# Fitting a nanobody to a helix-turn-helix protein

How can a few loops grip a surface that mixes oily side chains, charges and exposed backbone? Covering hydrophobic groups releases water, but buried polar groups need new partners. This is the problem posed by our target, a bacterial HTH cro/C1-type domain-containing protein.

Target sequence: MKTTFGEYIRLLRNKNELTLTQLAAKLDLDSANLSKIENGKRDFDEKRLPKLAKIFKLNLTELRNEYVTDQIGKHIYETNCTKQLLQVAEEKAEYRRKLNKTLQA

Starting nanobody: EVKLVESGGGLVQPGGSLRLSCAASGSVLGLATTGWYRQTPGKQRDLVADIDLRDTLNYGDSVKGRFTISRDNTKNTVYLQMNSLKPEDTAVYYCYGKIQSGKEYWGQGTQVTVSS

Predicted structure:
Amino acid sequence: MKTTFGEYIRLLRNKNELTLTQLAAKLDLDSANLSKIENGKRDFDEKRLPKLAKIFKLNLTELRNEYVTDQIGKHIYETNCTKQLLQVAEEKAEYRRKLNKTLQA
Amino acid sequence: EVKLVESGGGLVQPGGSLRLSCAASGSVLGLATTGWYRQTPGKQRDLVADIDLRDTLNYGDSVKGRFTISRDNTKNTVYLQMNSLKPEDTAVYYCYGKIQSGKEYWGQGTQVTVSS
């Protein structure tokens, strides 16, 4: 099963029987802002991931990975990134890894 | 890290029932899909049943109608109710969970033996 990150937040909230107002308060957000986030109309702030993980007793590293993969997938979709362009992006990532190793040597 | 611990396996007569439990560390809702696979010696693990966050259920063909998967979000536990057990159901049963990024977590397995 795949979800956007906003849909994942909504599922977590609903399965834990929290209202928008209750979860928004726990996240230091107003309920309108949280509603937009859940509907994919606004990005979740990465700085709030530790708080989200604490609320739902989730592993923070894995939650961050879910967030990052959703952000990358959204960018690929919004830019119509082709498979060929994605391959070039992976090559640039490898170059950055090699550059970092040279600077540390 | 997600840890999964199975319990409830054992020896049962044909036609009998067993209930397997899988306790997850932390919230079971951190898993996009969770469920059960089984493996007999020399064979690949086969899907028995799984459940996702939208409560979509999938069953292997050979267990459909006899086994029921459920999730208790309060107890962070996934159950497999196995009814009308057959000798062919003899296997090691593994709990598994998959997060949305695709990483899989496996329990250690619990033996189920169906024999007279």

All structures and outcomes here are computed, with each effect judged from a predicted interface rather than measured. Numbering runs sequentially along each chain and follows no antibody scheme. Each step makes replacements in the parent, the best nanobody so far.

## Around the target's first helix

What follows from p.Ala32Leu in CDR1 with p.Ser101Tyr in CDR3? Computed binding goes up, and both are kept. Ala32 only grazes target Met1, whereas Leu32 rests against target Tyr8. Tyr101 extends serine's faint contact with target Glu66 to Asn65 and Thr69. The larger side chains may cover more surface.

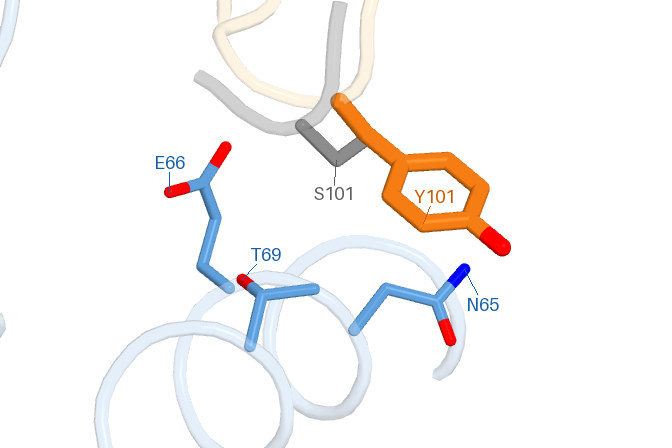
The p.Ser101Tyr replacement beside Asn65, Glu66 and Thr69, with the old side chain gray, the new one orange and target residues blue. Each close-up shows one of several predicted models, with close polar atoms joined by dashes; the discussion ignores those that don't recur across predictions.

How does p.Leu29Asn in CDR1 fare with p.Leu53Met in CDR2? The pair is expected to enhance affinity and enters the parent. Position 29 trades packing on target Leu12 and Lys15 for a hydrogen bond to the target's Phe56 backbone. Flexible Met53 keeps leucine's contact with target Met1 and exchanges Tyr8 for Leu11 and Lys15. Target Lys15 loses its salt bridge with binder Asp55, but also a like-charged neighbor, binder Arg71.

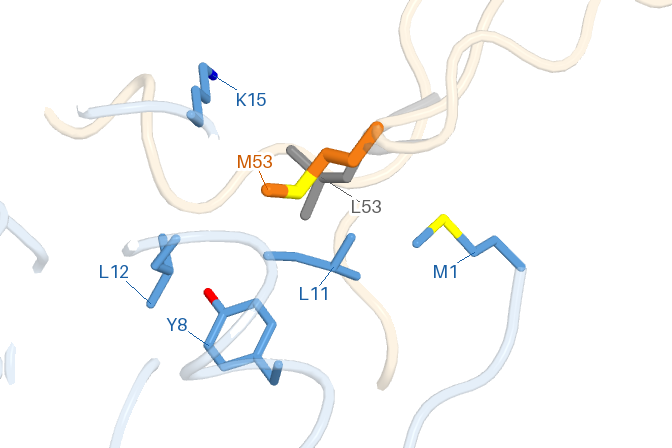
The p.Leu53Met replacement among target Met1, Tyr8, Leu11, Leu12 and Lys15.

What about p.Ser27Ala and p.Gly30Val in CDR1, with p.Met53Asn? Computed binding drops sharply, and no reliable complex emerges. In the parent, Ser27 lies against target Leu58 and Gly30 brushes Tyr8 and Leu58. Valine may crowd that spot, while asparagine may suit Met53's largely hydrophobic surroundings poorly.

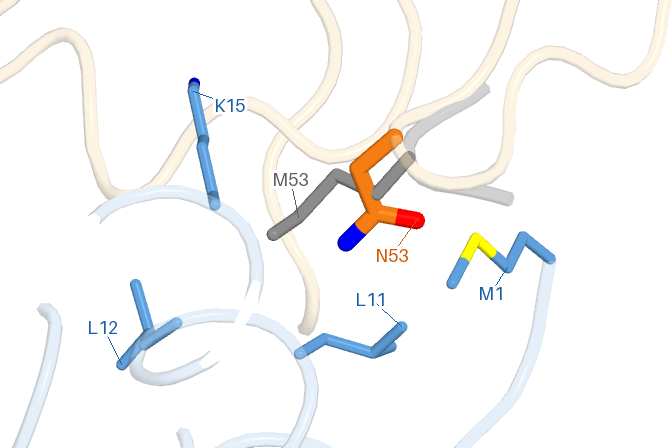
The p.Met53Asn variant laid onto the earlier pose, near target Met1, Leu11, Leu12 and Lys15.

What happens with p.Gly30His and p.Thr33Tyr, both in CDR1? They are expected to reduce affinity greatly, and the model cannot place the binder with confidence. Rings replace Gly30 and a threonine that just reaches target Met1, so lack of room is plausible.

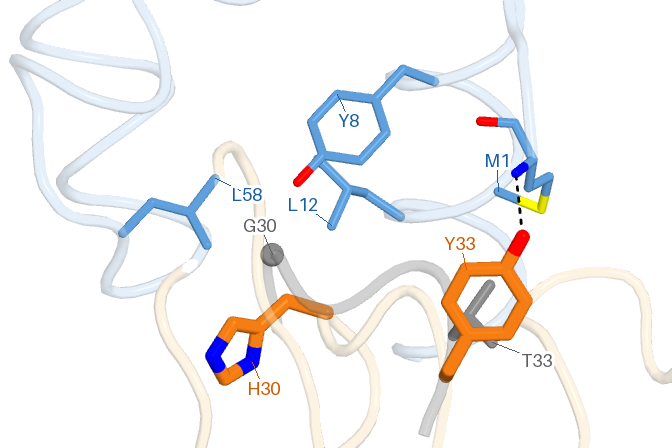
The p.Gly30His and p.Thr33Tyr replacements with target Met1, Tyr8, Leu12 and Leu58.

## CDR3 and the helix around target Glu66

Where does p.Arg54Asp in CDR2 lead, together with p.Ile99Leu and p.Gln100Asn in CDR3? Computed binding rises, and all three carry forward. Position 54 gives up a salt bridge to target Glu7, while position 99 stays against target Glu62. Asn100 keeps glutamine's hydrogen bonds to target Thr3 and adds bonds to Glu66. Binder Gly30 now bonds through backbone to target Tyr8, and binder Tyr101 bonds to target Asn65. The shorter amide may let the loops settle closer.

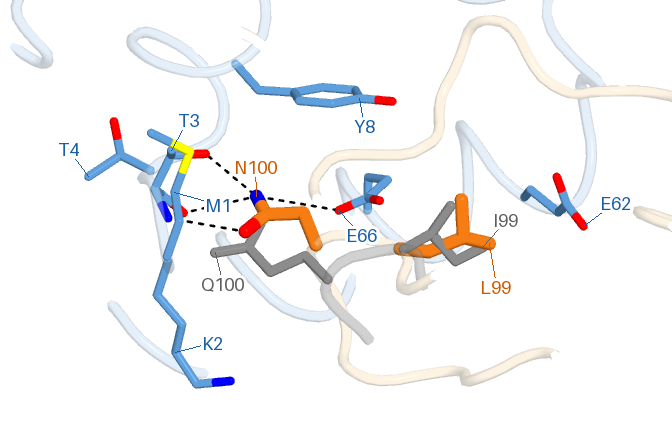
The p.Gln100Asn and p.Ile99Leu replacements near target Thr3, Tyr8, Glu62 and Glu66.

How do p.Asn29Gly and p.Thr33Ser affect the fit? Computed binding falls steeply. Gly29 loses the hydrogen bond to the target's Phe56 backbone, and Ser33 loses a marginal touch on target Met1. The missing amide seems the likelier cause.

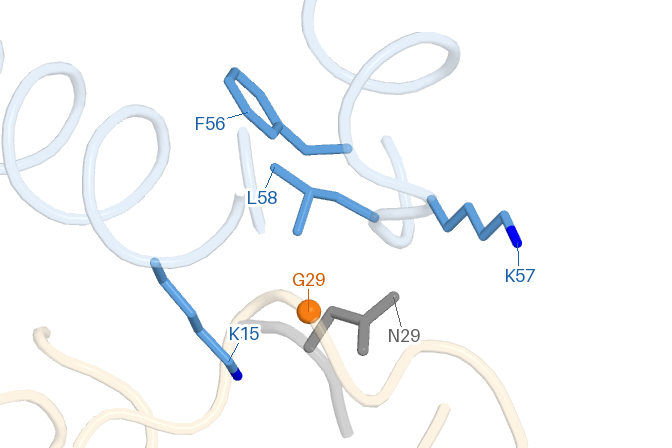
The p.Asn29Gly replacement beside target Lys15, Phe56, Lys57 and Leu58.

What comes of p.Asp52Glu in CDR2, p.Met53Leu and p.Tyr101Thr? This step is expected to reduce affinity. Position 52 still meets target Met1, but Leu53 misses target Leu12. Thr101 loses tyrosine's hydrogen bonds and its packing on target Glu62 and Thr69, suggesting insufficient reach.

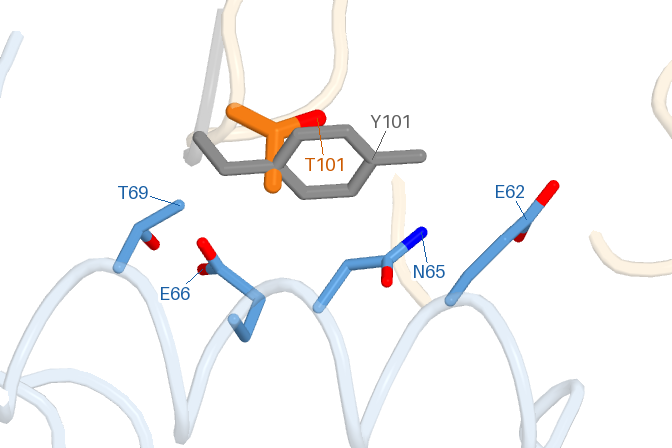
The p.Tyr101Thr replacement facing target Glu62, Asn65, Glu66 and Thr69.

Suppose tyrosine moves along CDR3, through p.Leu99Tyr and p.Tyr101Leu? Computed binding goes far down. Tyr99 packs against target Glu62 as leucine does, while Leu101 retains only target Asn65. Binder Met53 also leaves target Leu12 and Lys15, so the disturbance appears to spread across the interface.

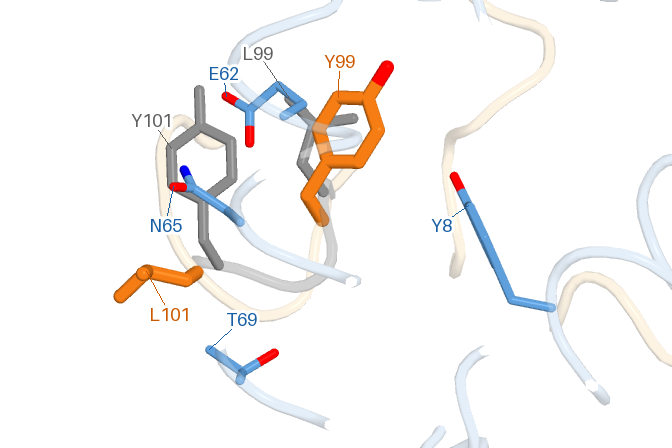
The p.Tyr101Leu and p.Leu99Tyr replacements near target Tyr8, Glu62, Asn65 and Thr69, with the old binder laid onto the new pose.

And if p.Leu99Tyr comes with p.Tyr101Phe and p.Gly30Val? A large loss of affinity is predicted, with no dependable pose. Position 101 keeps a ring but loses its hydroxyl, and valine may obstruct Gly30's backbone approach to target Tyr8. The causes cannot be separated.

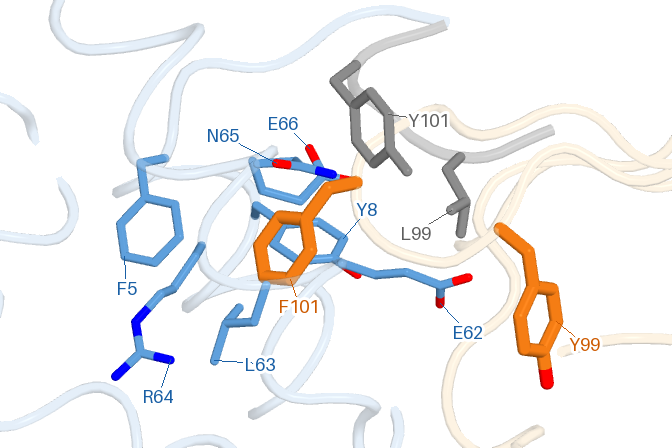
The p.Tyr101Phe and p.Leu99Tyr variant laid onto the earlier pose, near target Tyr8, Glu62, Asn65 and Glu66.

What results from p.Leu32Arg, p.Tyr101Phe and, also in CDR3, p.Tyr105Ile? Computed binding goes down. Arg32 keeps leucine's contact with target Met1 and adds a hydrogen bond to Thr3 and a salt bridge to Glu66. However, Phe101 no longer bonds to target Asn65 or Glu66, nor Ile105 to Glu62. Those losses apparently outweigh the new charge pair.

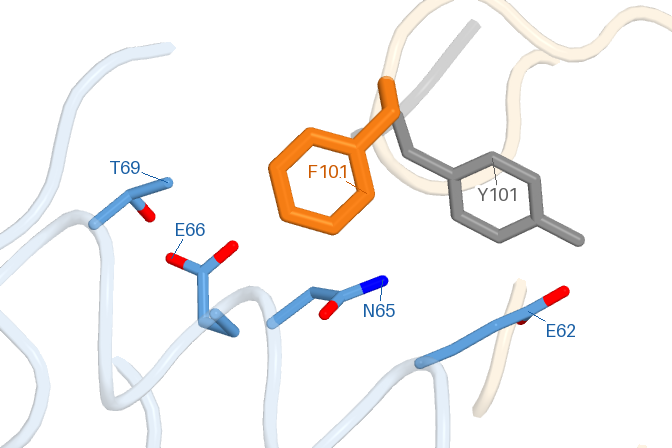
The p.Tyr101Phe replacement beside target Glu62, Asn65, Glu66 and Thr69, with the old binder laid onto the new pose.

## The target's N terminus and the rim

What do p.Asp52Asn and, in CDR3, p.Lys98Arg do together? They are expected to enhance affinity, and the parent takes both. Position 52 stays against target Met1, now without a charge, which may make burial easier. Lys98 sits near the like-charged target Lys2, whereas Arg98 here just skims Met1.

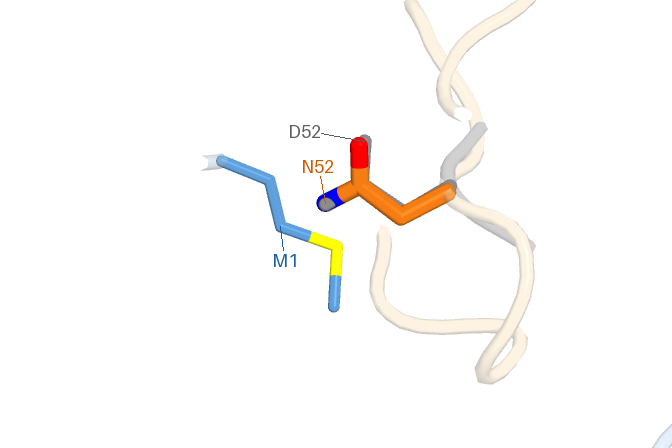
The p.Asp52Asn replacement next to target Met1.

How does the design respond to p.Val28Ser and p.Thr34Glu in CDR1, plus p.Leu57Ile in CDR2? Computed binding goes up, so these are retained. None of the old residues holds a steady contact, and among the new ones only Ser28 grazes target Lys15. Binder Ser27, though, gains packing on target Leu58 and Asn59 and a hydrogen bond to Glu62. The effect may be indirect, through loop shape.

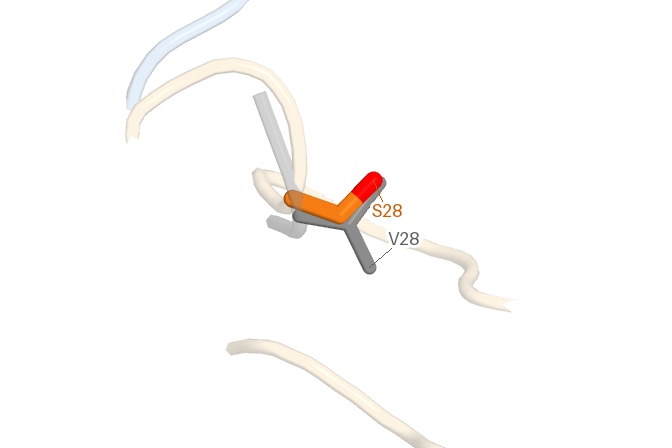
The p.Val28Ser replacement, with no target residue close enough to be drawn.

What is the effect of p.Asp54Leu with p.Tyr101His? Affinity is expected to decline. Leu54 adds target Leu11 to its Met1 contact. His101 bonds to target Glu62 and Glu66 but loses the Asn65 bond and Thr69 packing. Binder Ser27 and Asn29 each lose a hydrogen bond too, perhaps offsetting the gains.

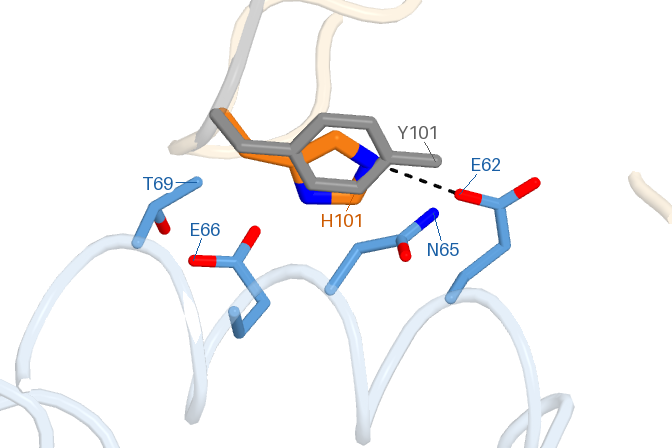
The p.Tyr101His replacement facing target Glu62, Asn65, Glu66 and Thr69.

## The polar contacts of CDR1 and CDR3

How do p.Asn29Gln and p.Asn52Trp play out? Computed binding drops heavily. The parent's Asn29 bonds to target Lys15, Asn16 and the Phe56 backbone, but Gln29 keeps only a backbone bond to Lys15. Trp52, like asparagine, contacts just target Met1. Glutamine's extra carbon probably misplaces the amide.

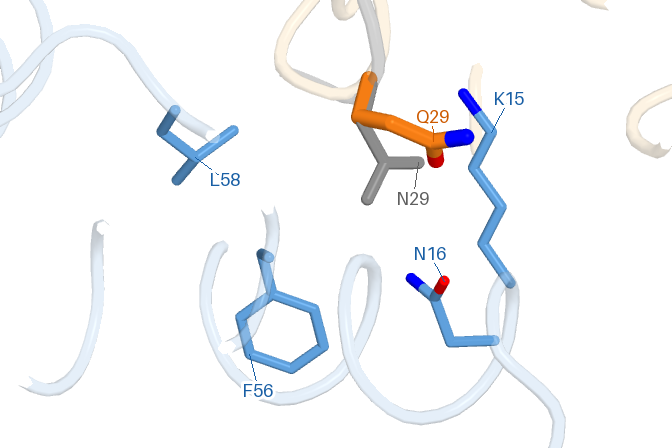
The p.Asn29Gln replacement among target Lys15, Asn16, Phe56 and Leu58.

What if CDR1 receives p.Ser27Val and p.Asn29Ile? This is expected to reduce affinity severely. Val27 loses the bond to target Glu62, and Ile29 loses all of asparagine's bonds. Both make only glancing contacts around target Leu58 and Asn59, which seem a poor substitute.

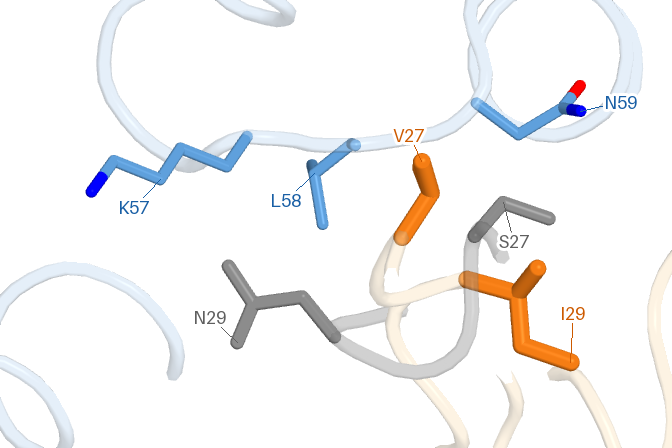
The p.Ser27Val and p.Asn29Ile replacements near target Lys57, Leu58 and Asn59, with the old binder laid onto the new pose.

How does CDR3 take p.Arg98Tyr, p.Leu99Asp and p.Tyr105Asn? Computed binding plunges, leaving the pose uncertain. In the parent, Arg98 lies near target Lys2, while Leu99 packs on target Glu62 and Tyr105 bonds to it. Aspartate could repel that glutamate, and asparagine may fall short of it.

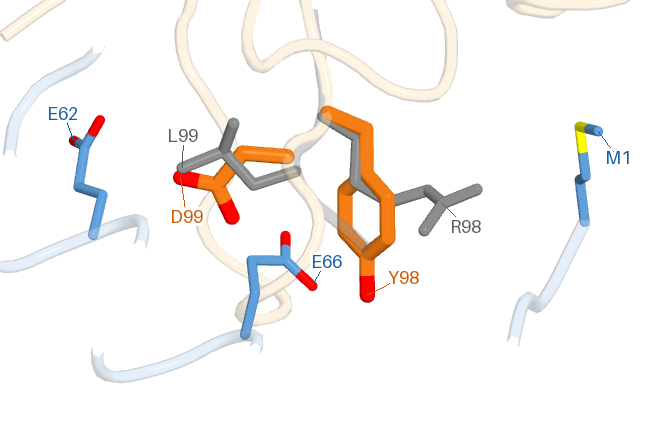
The p.Arg98Tyr and p.Leu99Asp variant laid onto the earlier pose, near target Met1, Glu62 and Glu66.

What about p.Asn29Leu with p.Tyr101His? Computed binding decreases. Leu29 swaps hydrogen bonds for light touches on target Leu12, Lys15, Phe56 and Leu58. His101 bonds to target Glu62, but tyrosine's bonds to Asn65 and Glu66 disappear, as do the Glu62 bonds from binder Ser27 and Tyr105. The thinner polar network probably explains the decline.

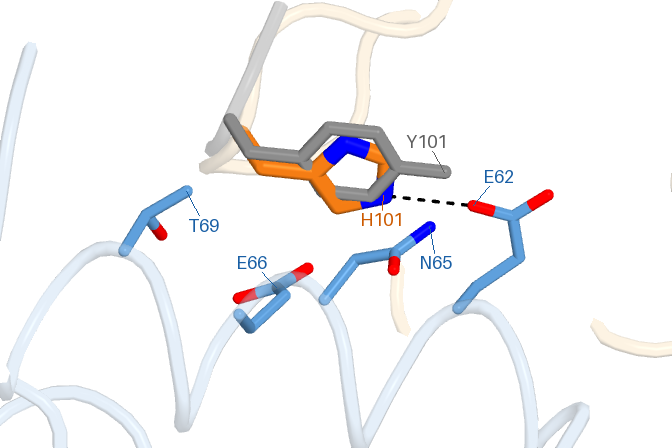
The p.Tyr101His replacement alongside target Glu62, Asn65, Glu66 and Thr69.

## What this target wants

The best design is the parent formed by p.Val28Ser, p.Thr34Glu and p.Leu57Ile. Its computed binding is far above the starting nanobody's, and its interface is predicted with confidence.

Final sequence: EVKLVESGGGLVQPGGSLRLSCAASGSSNGLLTEGWYRQTPGKQRDLVADINMDDTINYGDSVKGRFTISRDNTKNTVYLQMNSLKPEDTAVYYCYGRLNYGKEYWGQGTQVTVSS

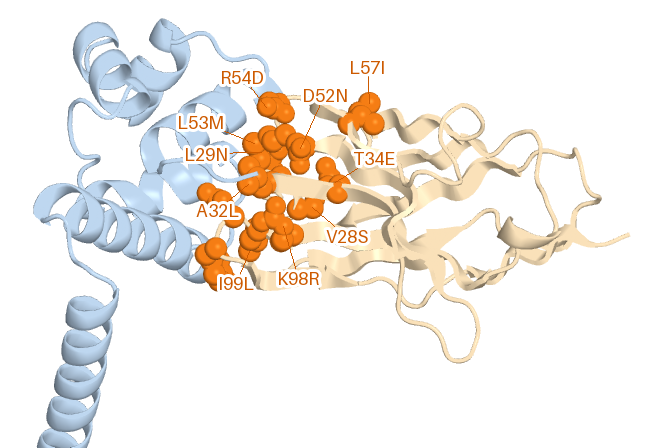
The whole final complex, with the target pale blue, the binder pale orange and side chains that differ from the start as orange spheres.

Because replacements always come in groups, preferences at single positions remain inferences. In CDR1, the predictions favor small polar residues: Ser27 for target Glu62, and Asn29 for target Lys15, Asn16 and the Phe56 backbone. They also favor Gly30, whose backbone meets target Tyr8. In CDR2, flexible, hydrophobic Met53 covers target Leu11, Leu12 and Lys15, while binder Leu32, Asn52 and Asp54 surround target Met1.

In CDR3, they favor a short amide, Asn100, linking target Thr3 and Glu66, and a ring with a hydroxyl, Tyr101, spanning target Glu62, Asn65, Glu66 and Thr69. Binder Leu99 and Tyr105 supply packing and a hydrogen bond at target Glu62.

The predictions argue against bulk at binder position 30, a ring or acid at 99, and exchanging Asn29 or Tyr101, even for close chemical relatives.